Editing a nanobody against a Paenisporosarcina sigma factor

The target is a sigma-70 family RNA polymerase sigma factor from Paenisporosarcina.

Target sequence: MKNEVYSDSQEIWLEEIMTEYGDKMIRVAYSYIKDWGISQEIVQEVFITCYKNYSQYSKVENFKAMIYKITINRSKDVLRSHFVKKVIVGTDFFTSQKSPELSPENLVLKNDEKTLIAESILSLPLKYRETIHLFYYENLSILEISQILKVNQNTLKSRLKRSRKMLGNILEGSETYER

Starting nanobody, numbered sequentially rather than by an antibody scheme: EVQLQASGGGLVQAGGSLRLSCAASGRTFSSYAMAWFRQAPGKEREFVTAIGGFGILTSYTDSVKGRFTISRDNAKNTVYLEMNSLKPEDTAVYYCATGLRTRLRRRGLPSAYDYWGQGTQVTVSS

Folding the sequences together gives this model.
């Protein structure tokens, strides 16, 4: 029904991809940045880029892999360019956001198993953190993660195995502490 | 579950300004459209303005263009309506609304929005 379309196909497409990927991309950015405000700004920029490149991006064969890759690359650029630091407190930036992933006391004080697991994942080194997040939280296959990160599948399998071991050690220590 | 709290209404003289706020709880709204509607006594509820996910797209009804500005602060989960150069014709109860999967072709329709605030009264005197 042509009279029911307010604007061009570009706006409809943008709203479709934001519905499908918006919350997912915020979680992905957060896994790198550990700050909800910055993560939302990164994802806003990603969708602005998608909107500006509608004619090209709407026709790509694997848009899913592309939007994950763009979001991850922008997140890494933010880390590299501005050097986000937990010890340097911005007004809304660091003080209003989750900082407990580097504090064992905060992990114990929450006593929430889901929060403890999530914060333990955030405490992992980046290569392992991104792999476990994409596999378990985004439900991506090893093949998909390989395409997105440009890392071969065997390396990803090894990273995933190591990530599970590291996470297990962190959670085992927390269980001992809580007992 | 989404709850919306609209505030900031009041009595103002013609030519004056007001800022409405719509604070949301229950989840983050970064990816959702938010809209303002208004209803004058004896009239049907009408679209005023909307802001799309991540603040990328905005639209305004013609009678408020250049006078009203919608914006959002995703970190505070809040949408704002700055109303300038107010006229007596702007007198109404203003409602905020959000739609989890609002389509562009329905952005101006009340039926496109799943959650509604209680409304805030704006009265503009001569």
């Amino acid at each position: 029904m042509k009279n029911e379309v307010y604007s061009d196909s570009q706006e409809i497409w943008l709203e479709e991809i934001m519905t499908e990927y918006g919350d997912k991309m915020i979680r992905v950015a957060y896994s790198y940045i550990k700050d909800w405000g910055i993560s939302q700004e990164i994802v806003q920029e990603v969708f602005i880029t998608c909107y500006k490149n509608y004619s090209q991006y709407s026709k790509v064969e694997n848009f899913k892999a592309m939007i994950y890759k763009i979001t991850i690359n922008r997140s890494k650029d933010v880390l590299r360019s501005h050097f986000v630091k937990k010890v340097i407190v911005g007004t809304d930036f660091f003080t209003s956001q989750k900082s407990p992933e580097l504090s064992p006391e905060n992990l114990v004080l929450k006593n929430d198993e889901k929060t403890l697991i999530a914060e333990s994942i955030l405490s992992l080194p980046l290569k392992y953190r991104e792999t476990i997040h994409l596999f378990y939280y985004e439900n991506l296959s090893i093949l998909e993660i390989s395409q997105i990160l440009k890392v071969n599948q065997n390396t990803l399998k090894s990273r995933l195995k190591r990530s599970r071991k590291m996470l297990g050690n962190i959670l085992e220590g927390s269980e001992t502490y809580e007992r | 579950e989404v709850q919306l709290q609209a505030s900031g209404g009041g009595l103002v003289q013609a030519g004056g300004s007001l800022r409405l706020s719509c604070a949301a709880s229950g989840r983050t709204f970064s990816s959702y459209a938010m809209a303002w509607f208004r209803q004058a006594p004896g009239k049907e509820r009408e679209f005023v303005t909307a802001i799309g996910g991540f603040g990328i797209l905005t639209s305004y009804t013609d009678s408020v263009k250049g006078r009203f500005t919608i914006s959002r602060d995703n970190a505070k989960n809040t949408v704002y309506l700055e109303m300038n150069s107010l006229k007596p014709e702007d007198t109404a109860v203003y409602y905020c609304a959000t739609g989890l999967r609002t389509r562009l072709r329905r952005r101006g329709l009340p039926s496109a929005y799943d959650y509604w605030g209680q409304g805030t009264q704006v009265t503009v005197s001569s």

All structures and effects on binding described here are computed predictions, not laboratory measurements.

Trial 1. The edit is Arg106 to Ile, in the binder's CDR3 loop. The predicted outcome is a large loss of affinity. Arg106 has no stable contact with the target, yet the Ile variant cannot be placed with confidence, so the contacts do not explain the loss. The starting design remains the incumbent, the best design so far.

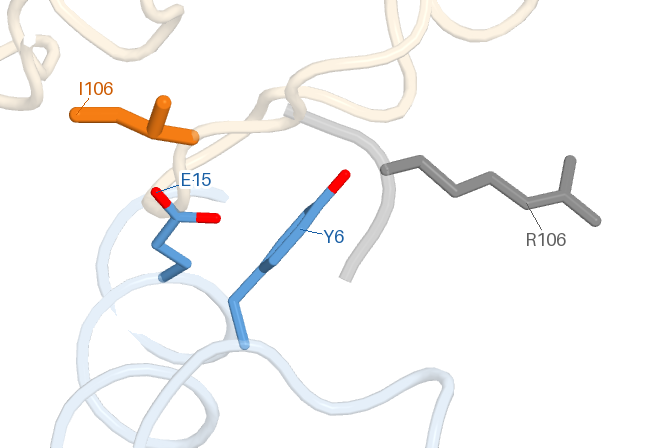
Arg106 (gray) to Ile (orange), overlaid on the earlier pose, with target Tyr6 and Glu15 in blue. Only one of the repeated predictions is pictured each time, with dashes for its possible hydrogen bonds; the discussion ignores those that don't recur across predictions.

Trial 2. Taken on its own, Arg103 to Tyr in CDR3 is predicted to disfavor binding strongly. Arg103 only grazes target Glu15, but with Tyr no reliable binding mode emerges. A positive charge near that acidic residue may matter more than so light a contact suggests.

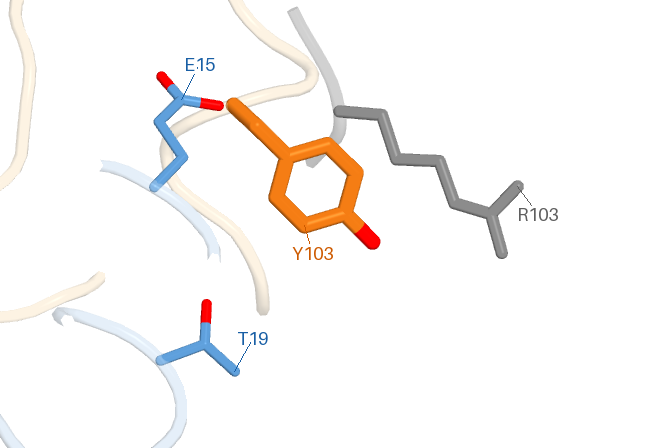
Arg103 to Tyr, overlaid on the earlier pose, with target Glu15 and Thr19.

Trial 3. Modelling places Ser30 to Lys, in CDR1, far below the incumbent. Ser30 hydrogen-bonds to target Gln40, whereas the variant has no convincing pose. The long Lys side chain probably fits poorly where a short hydroxyl suffices.

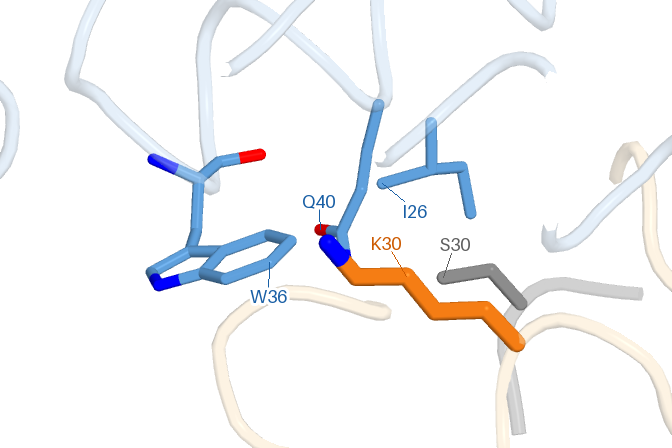
Ser30 to Lys, overlaid on the earlier pose, with target Ile26, Trp36 and Gln40.

Trial 4. With Phe29 to Ser in CDR1, the predicted interaction benefits. Phe29 has no lasting target contact, while Ser29 hydrogen-bonds to target Asp23 and the pose shifts. Exchanging a nonpolar ring for a donor suited to a carboxylate plausibly accounts for the gain. This variant becomes the incumbent.

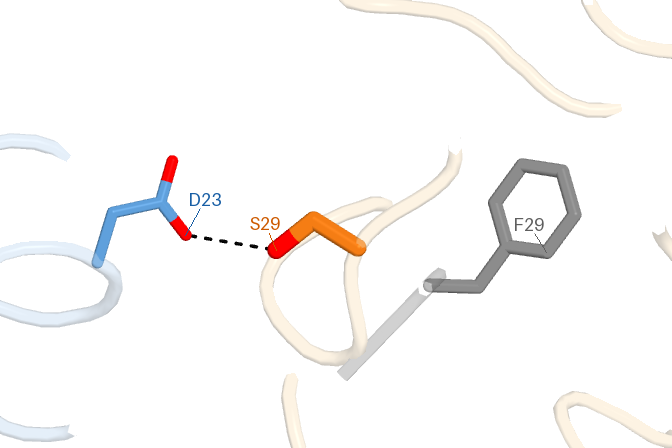
Phe29 to Ser, with the old binder overlaid on the new pose, beside target Asp23.

Trial 5. The edits are Ser30 to Asn in CDR1 and Gly53 to Arg in CDR2. The predicted outcome is a loss of affinity. Where Gly53 brushes target Met18, Arg53 forms a salt bridge with target Asp23, but position 30 loses its hydrogen bond to target Gln40 and the binder moves. The new bridge apparently fails to offset the other changes, although neither edit can be blamed alone.

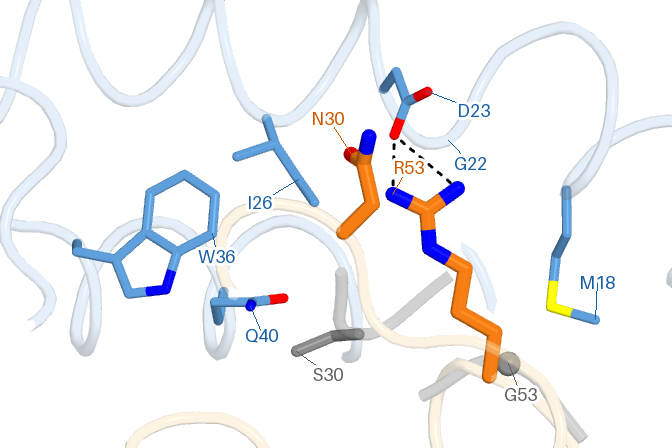
Gly53 to Arg and Ser30 to Asn, with target residues including Met18, Asp23 and Gln40.

Trial 6. By itself, Arg27 to Lys in CDR1 appears about neutral for predicted binding. Arg27 has no consistent partner, and Lys27 only skims target Glu105, as befits a charge-preserving swap at the periphery. The incumbent keeps Arg27.

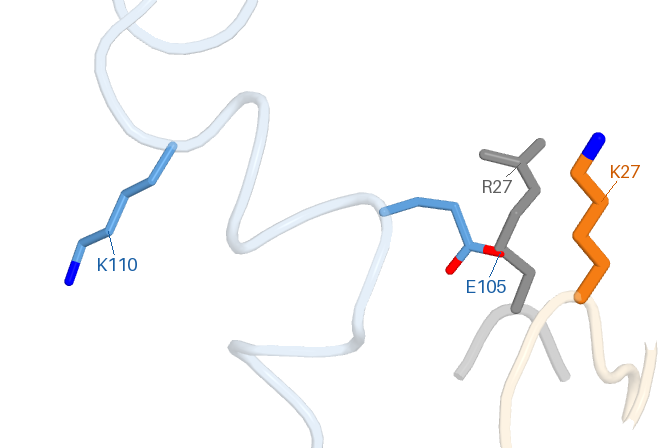
Arg27 to Lys, with target Glu105 and Lys110.

Trial 7. The calculation puts Arg103 to Leu far below the incumbent. Arg103 lightly contacts target Glu15 and Thr19, and the Leu variant finds no dependable pose. Both an aromatic and an aliphatic replacement fare badly, which suggests a need for the charge or polar reach of Arg.

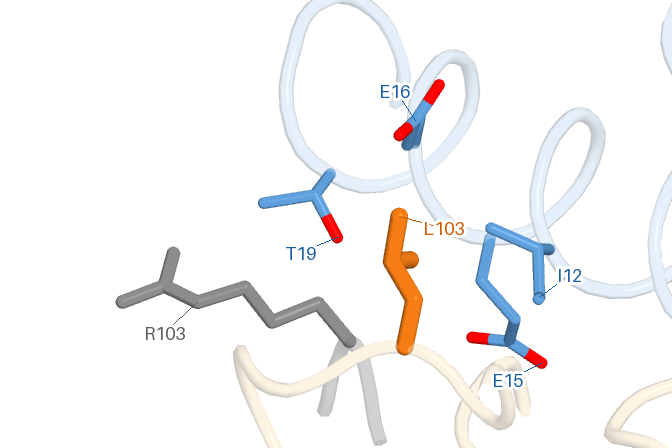
Arg103 to Leu, with target Ile12, Glu15, Glu16 and Thr19.

Trial 8. With Ser29 to Phe in CDR1 and Leu57 to Pro in CDR2, the predicted interaction suffers greatly. In the incumbent, Ser29 bonds to target Asp23 and Leu57 rests against target Glu11, Leu14, Glu15 and Tyr51. The variant has no trustworthy pose. It differs from the starting design, which does have one, only by Pro57, so proline is implicated, perhaps through lost packing or a constrained backbone.

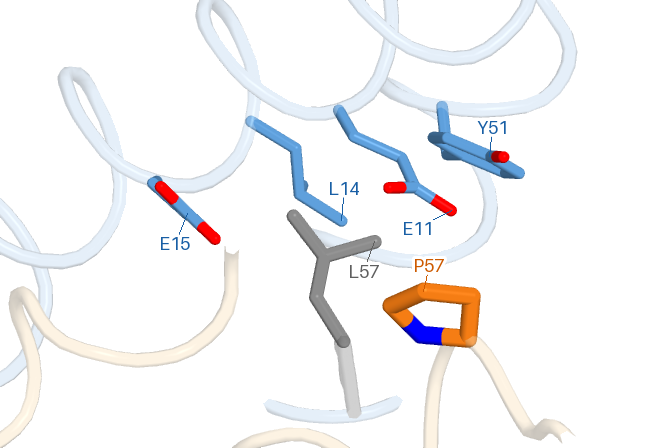
Leu57 to Pro, with target Glu11, Leu14, Glu15 and Tyr51.

Trial 9. The edits are Arg103 to Leu and Arg105 to Gln, both in CDR3. The predicted outcome is a large drop in affinity. Light contacts from Arg103 to target Glu15 and Thr19, and from Arg105 to target Ile12, give way to an uncertain placement. Leu103 alone is already very damaging, so the effect of Gln105 cannot be read.

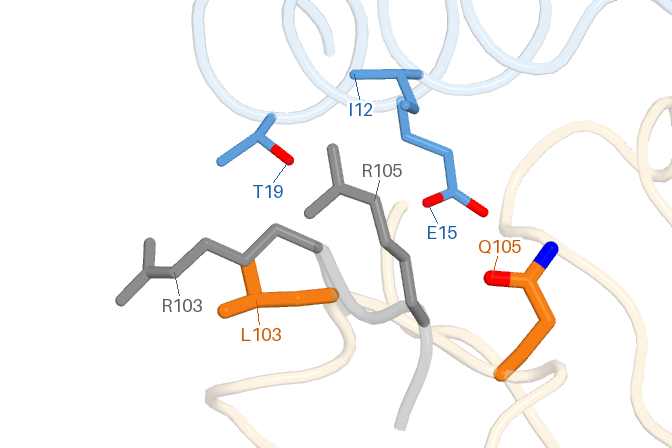
Arg103 to Leu and Arg105 to Gln, overlaid on the earlier pose, with target Ile12, Glu15 and Thr19.

Trial 10. Taken alone, Leu57 to Tyr appears to disfavor modelled binding strongly. Leu57 fits against target Glu11, Leu14, Glu15 and Tyr51, but Tyr yields no well-defined complex. The larger, rigid ring may not fit this helical surface.

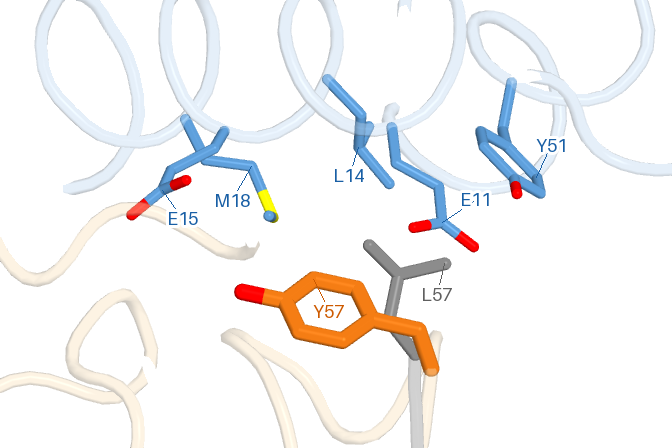
Leu57 to Tyr, with target Glu11, Leu14, Glu15, Met18 and Tyr51.

Trial 11. Prediction ranks Pro110 to Glu, in CDR3, far below the incumbent. Pro110 makes no persistent target contact, so the contacts cannot explain why the variant lacks a reliable pose. Proline may shape the loop, or a negative charge may be unwelcome near an acidic site.

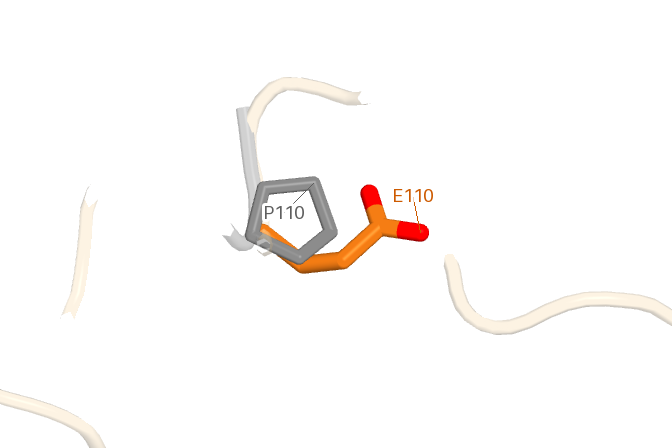
Pro110 to Glu, overlaid on the earlier pose, with no target residue close enough to draw.

Trial 12. With Phe54 to Asn in CDR2, the computed interaction suffers severely. Phe54 nestles among target Met18, Gly22, Ile26, Val43, Gln44 and Phe47, and its backbone hydrogen-bonds to that same Gln44. The variant cannot be confidently positioned, presumably because a small polar amide leaves this largely hydrophobic patch unfilled.

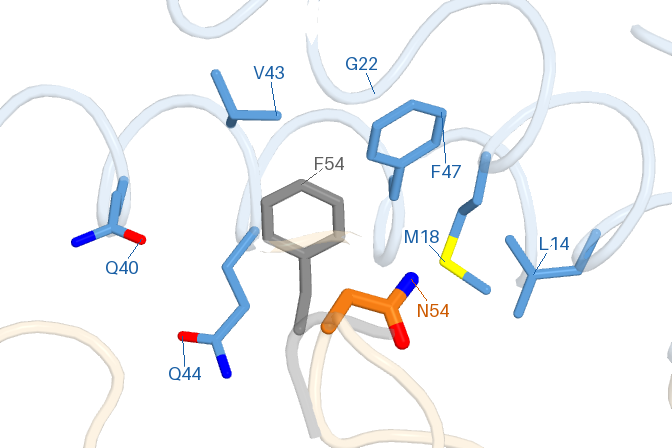
Phe54 to Asn, overlaid on the earlier pose, with target residues including Met18, Val43, Gln44 and Phe47.

Trial 13. The edit is Ile56 to Leu in CDR2. The predicted outcome is a loss of affinity. Leu56 keeps the packing against target Leu14, Phe47 and Ile48 and adds target Met18, while binder Leu104 gains contact with target Glu11. These extra contacts do not explain the loss; the β-branched shape of Ile may simply fit better.

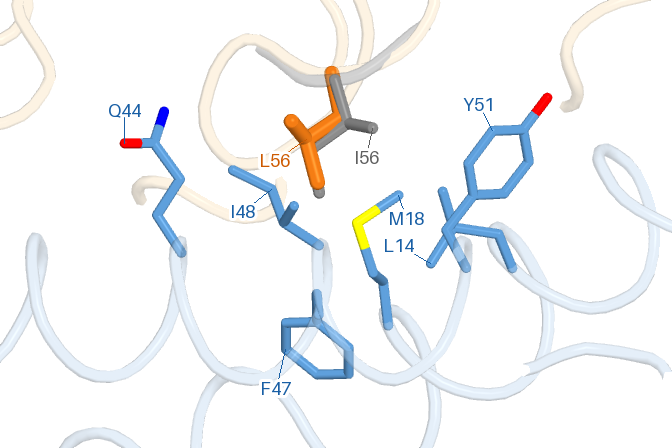
Ile56 to Leu, with target residues including Leu14, Met18, Phe47 and Ile48.

Trial 14. Taken together, Ser31 to Lys in CDR1 and Gly108 to Val in CDR3 are predicted to favor binding. Ser31 offers target Asp23 a hydrogen bond, whereas Lys31 lies against it, forms a salt bridge with it and hydrogen-bonds to the backbone of target Thr19. Position 108 has no steady partner before or after. Lys31 offers the visible explanation, but Val108 could stiffen its loop, and no variant separates them. Both edits pass into the new incumbent.

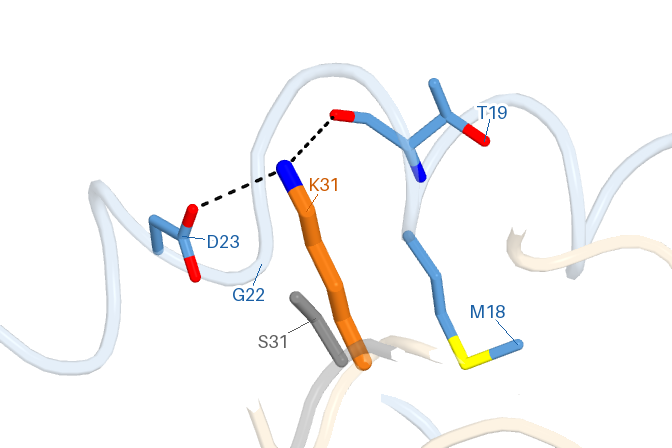
Ser31 to Lys, with target Met18, Thr19, Gly22 and Asp23.

Trial 15. Modelling places the pair Lys31 to Arg and Arg105 to Lys far below the incumbent. Arg31 retains the packing and salt bridge with target Asp23 but loses the bond to the backbone of target Thr19. Position 105 trades a salt bridge with target Glu11 for packing and a bridge with target Asp8. Charge is conserved, so side-chain geometry probably matters at one or both positions.

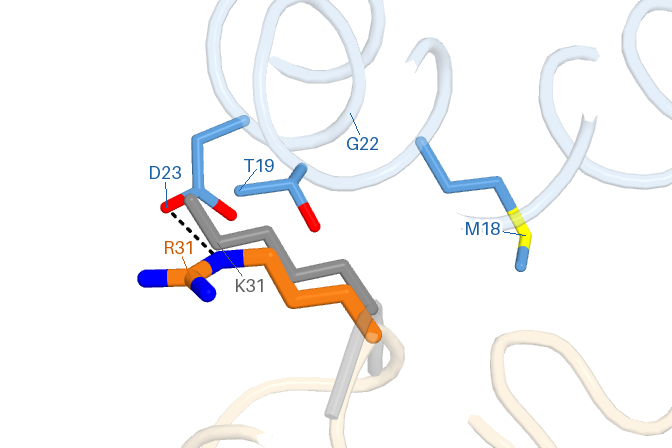
Lys31 to Arg, with target Met18, Thr19, Gly22 and Asp23.

Trial 16. When Pro110 to Glu is made on the present incumbent, the predicted interaction again suffers greatly. Pro110 still has no stable target contact, and the variant again lacks a credible pose. The same result in two backgrounds supports an indirect effect.

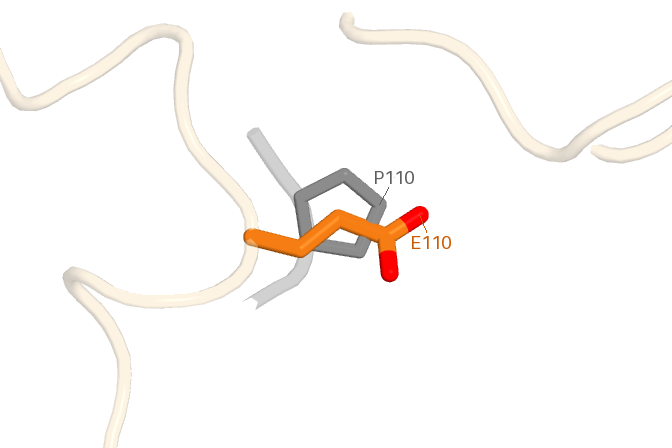
Pro110 to Glu, overlaid on the earlier pose, with no target residue in drawing range.

Trial 17. The edits are Ser29 to Lys in CDR1 and Thr102 to Val in CDR3. The predicted outcome is a large loss of affinity. Ser29 hydrogen-bonds to target Asp23, while Thr102 bonds to the backbone of target Glu15 and both bonds to and presses against target Thr19. The variant has no secure pose. Loss of either hydroxyl, or the bulk of Lys, could be responsible.

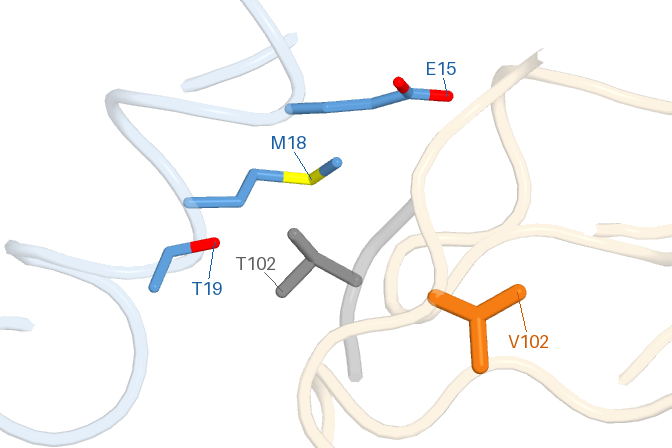
Thr102 to Val, overlaid on the earlier pose, with target Glu15, Met18 and Thr19.

The best design comes from trial 14 and carries Phe29 to Ser, Ser31 to Lys and Gly108 to Val. It is predicted to bind far better than the start, with moderate confidence in the modelled interface.

Final sequence: EVQLQASGGGLVQAGGSLRLSCAASGRTSSKYAMAWFRQAPGKEREFVTAIGGFGILTSYTDSVKGRFTISRDNAKNTVYLEMNSLKPEDTAVYYCATGLRTRLRRRVLPSAYDYWGQGTQVTVSS

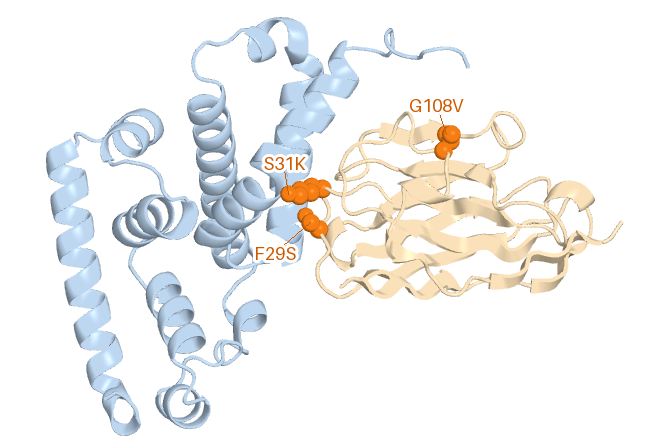
The final complex, with the target pale blue, the binder pale orange and side chains that differ from the start as orange spheres.

The predictions favor a binder that covers the hydrophobic patch on the target's helices and meets the neighboring acidic residues with hydrogen-bond donors and positive charges. In CDR2, this means aromatic Phe54, β-branched Ile56 and aliphatic Leu57. In CDR1, it means small hydroxyls at 29 and 30 for target Asp23 and Gln40, and Lys31, favored in combination with Val108, for target Asp23 and Thr19. In CDR3, the Thr102 hydroxyl and Leu104 backbone provide hydrogen bonds, while Arg103 and Arg105 pair with target Glu16 and Glu11. Framework Asn74 and Ala75 add contacts with target Gln40 and Trp36.

The predictions disfavor a small polar residue at binder position 54, Leu at 56, Tyr or Pro at 57, Lys at 30, Glu at 110 and the uncharged replacements tried for Arg103 and Arg106. They also advise against assuming that a conservative swap is harmless, that an extra contact is a gain, or that a residue without target contacts is free to change.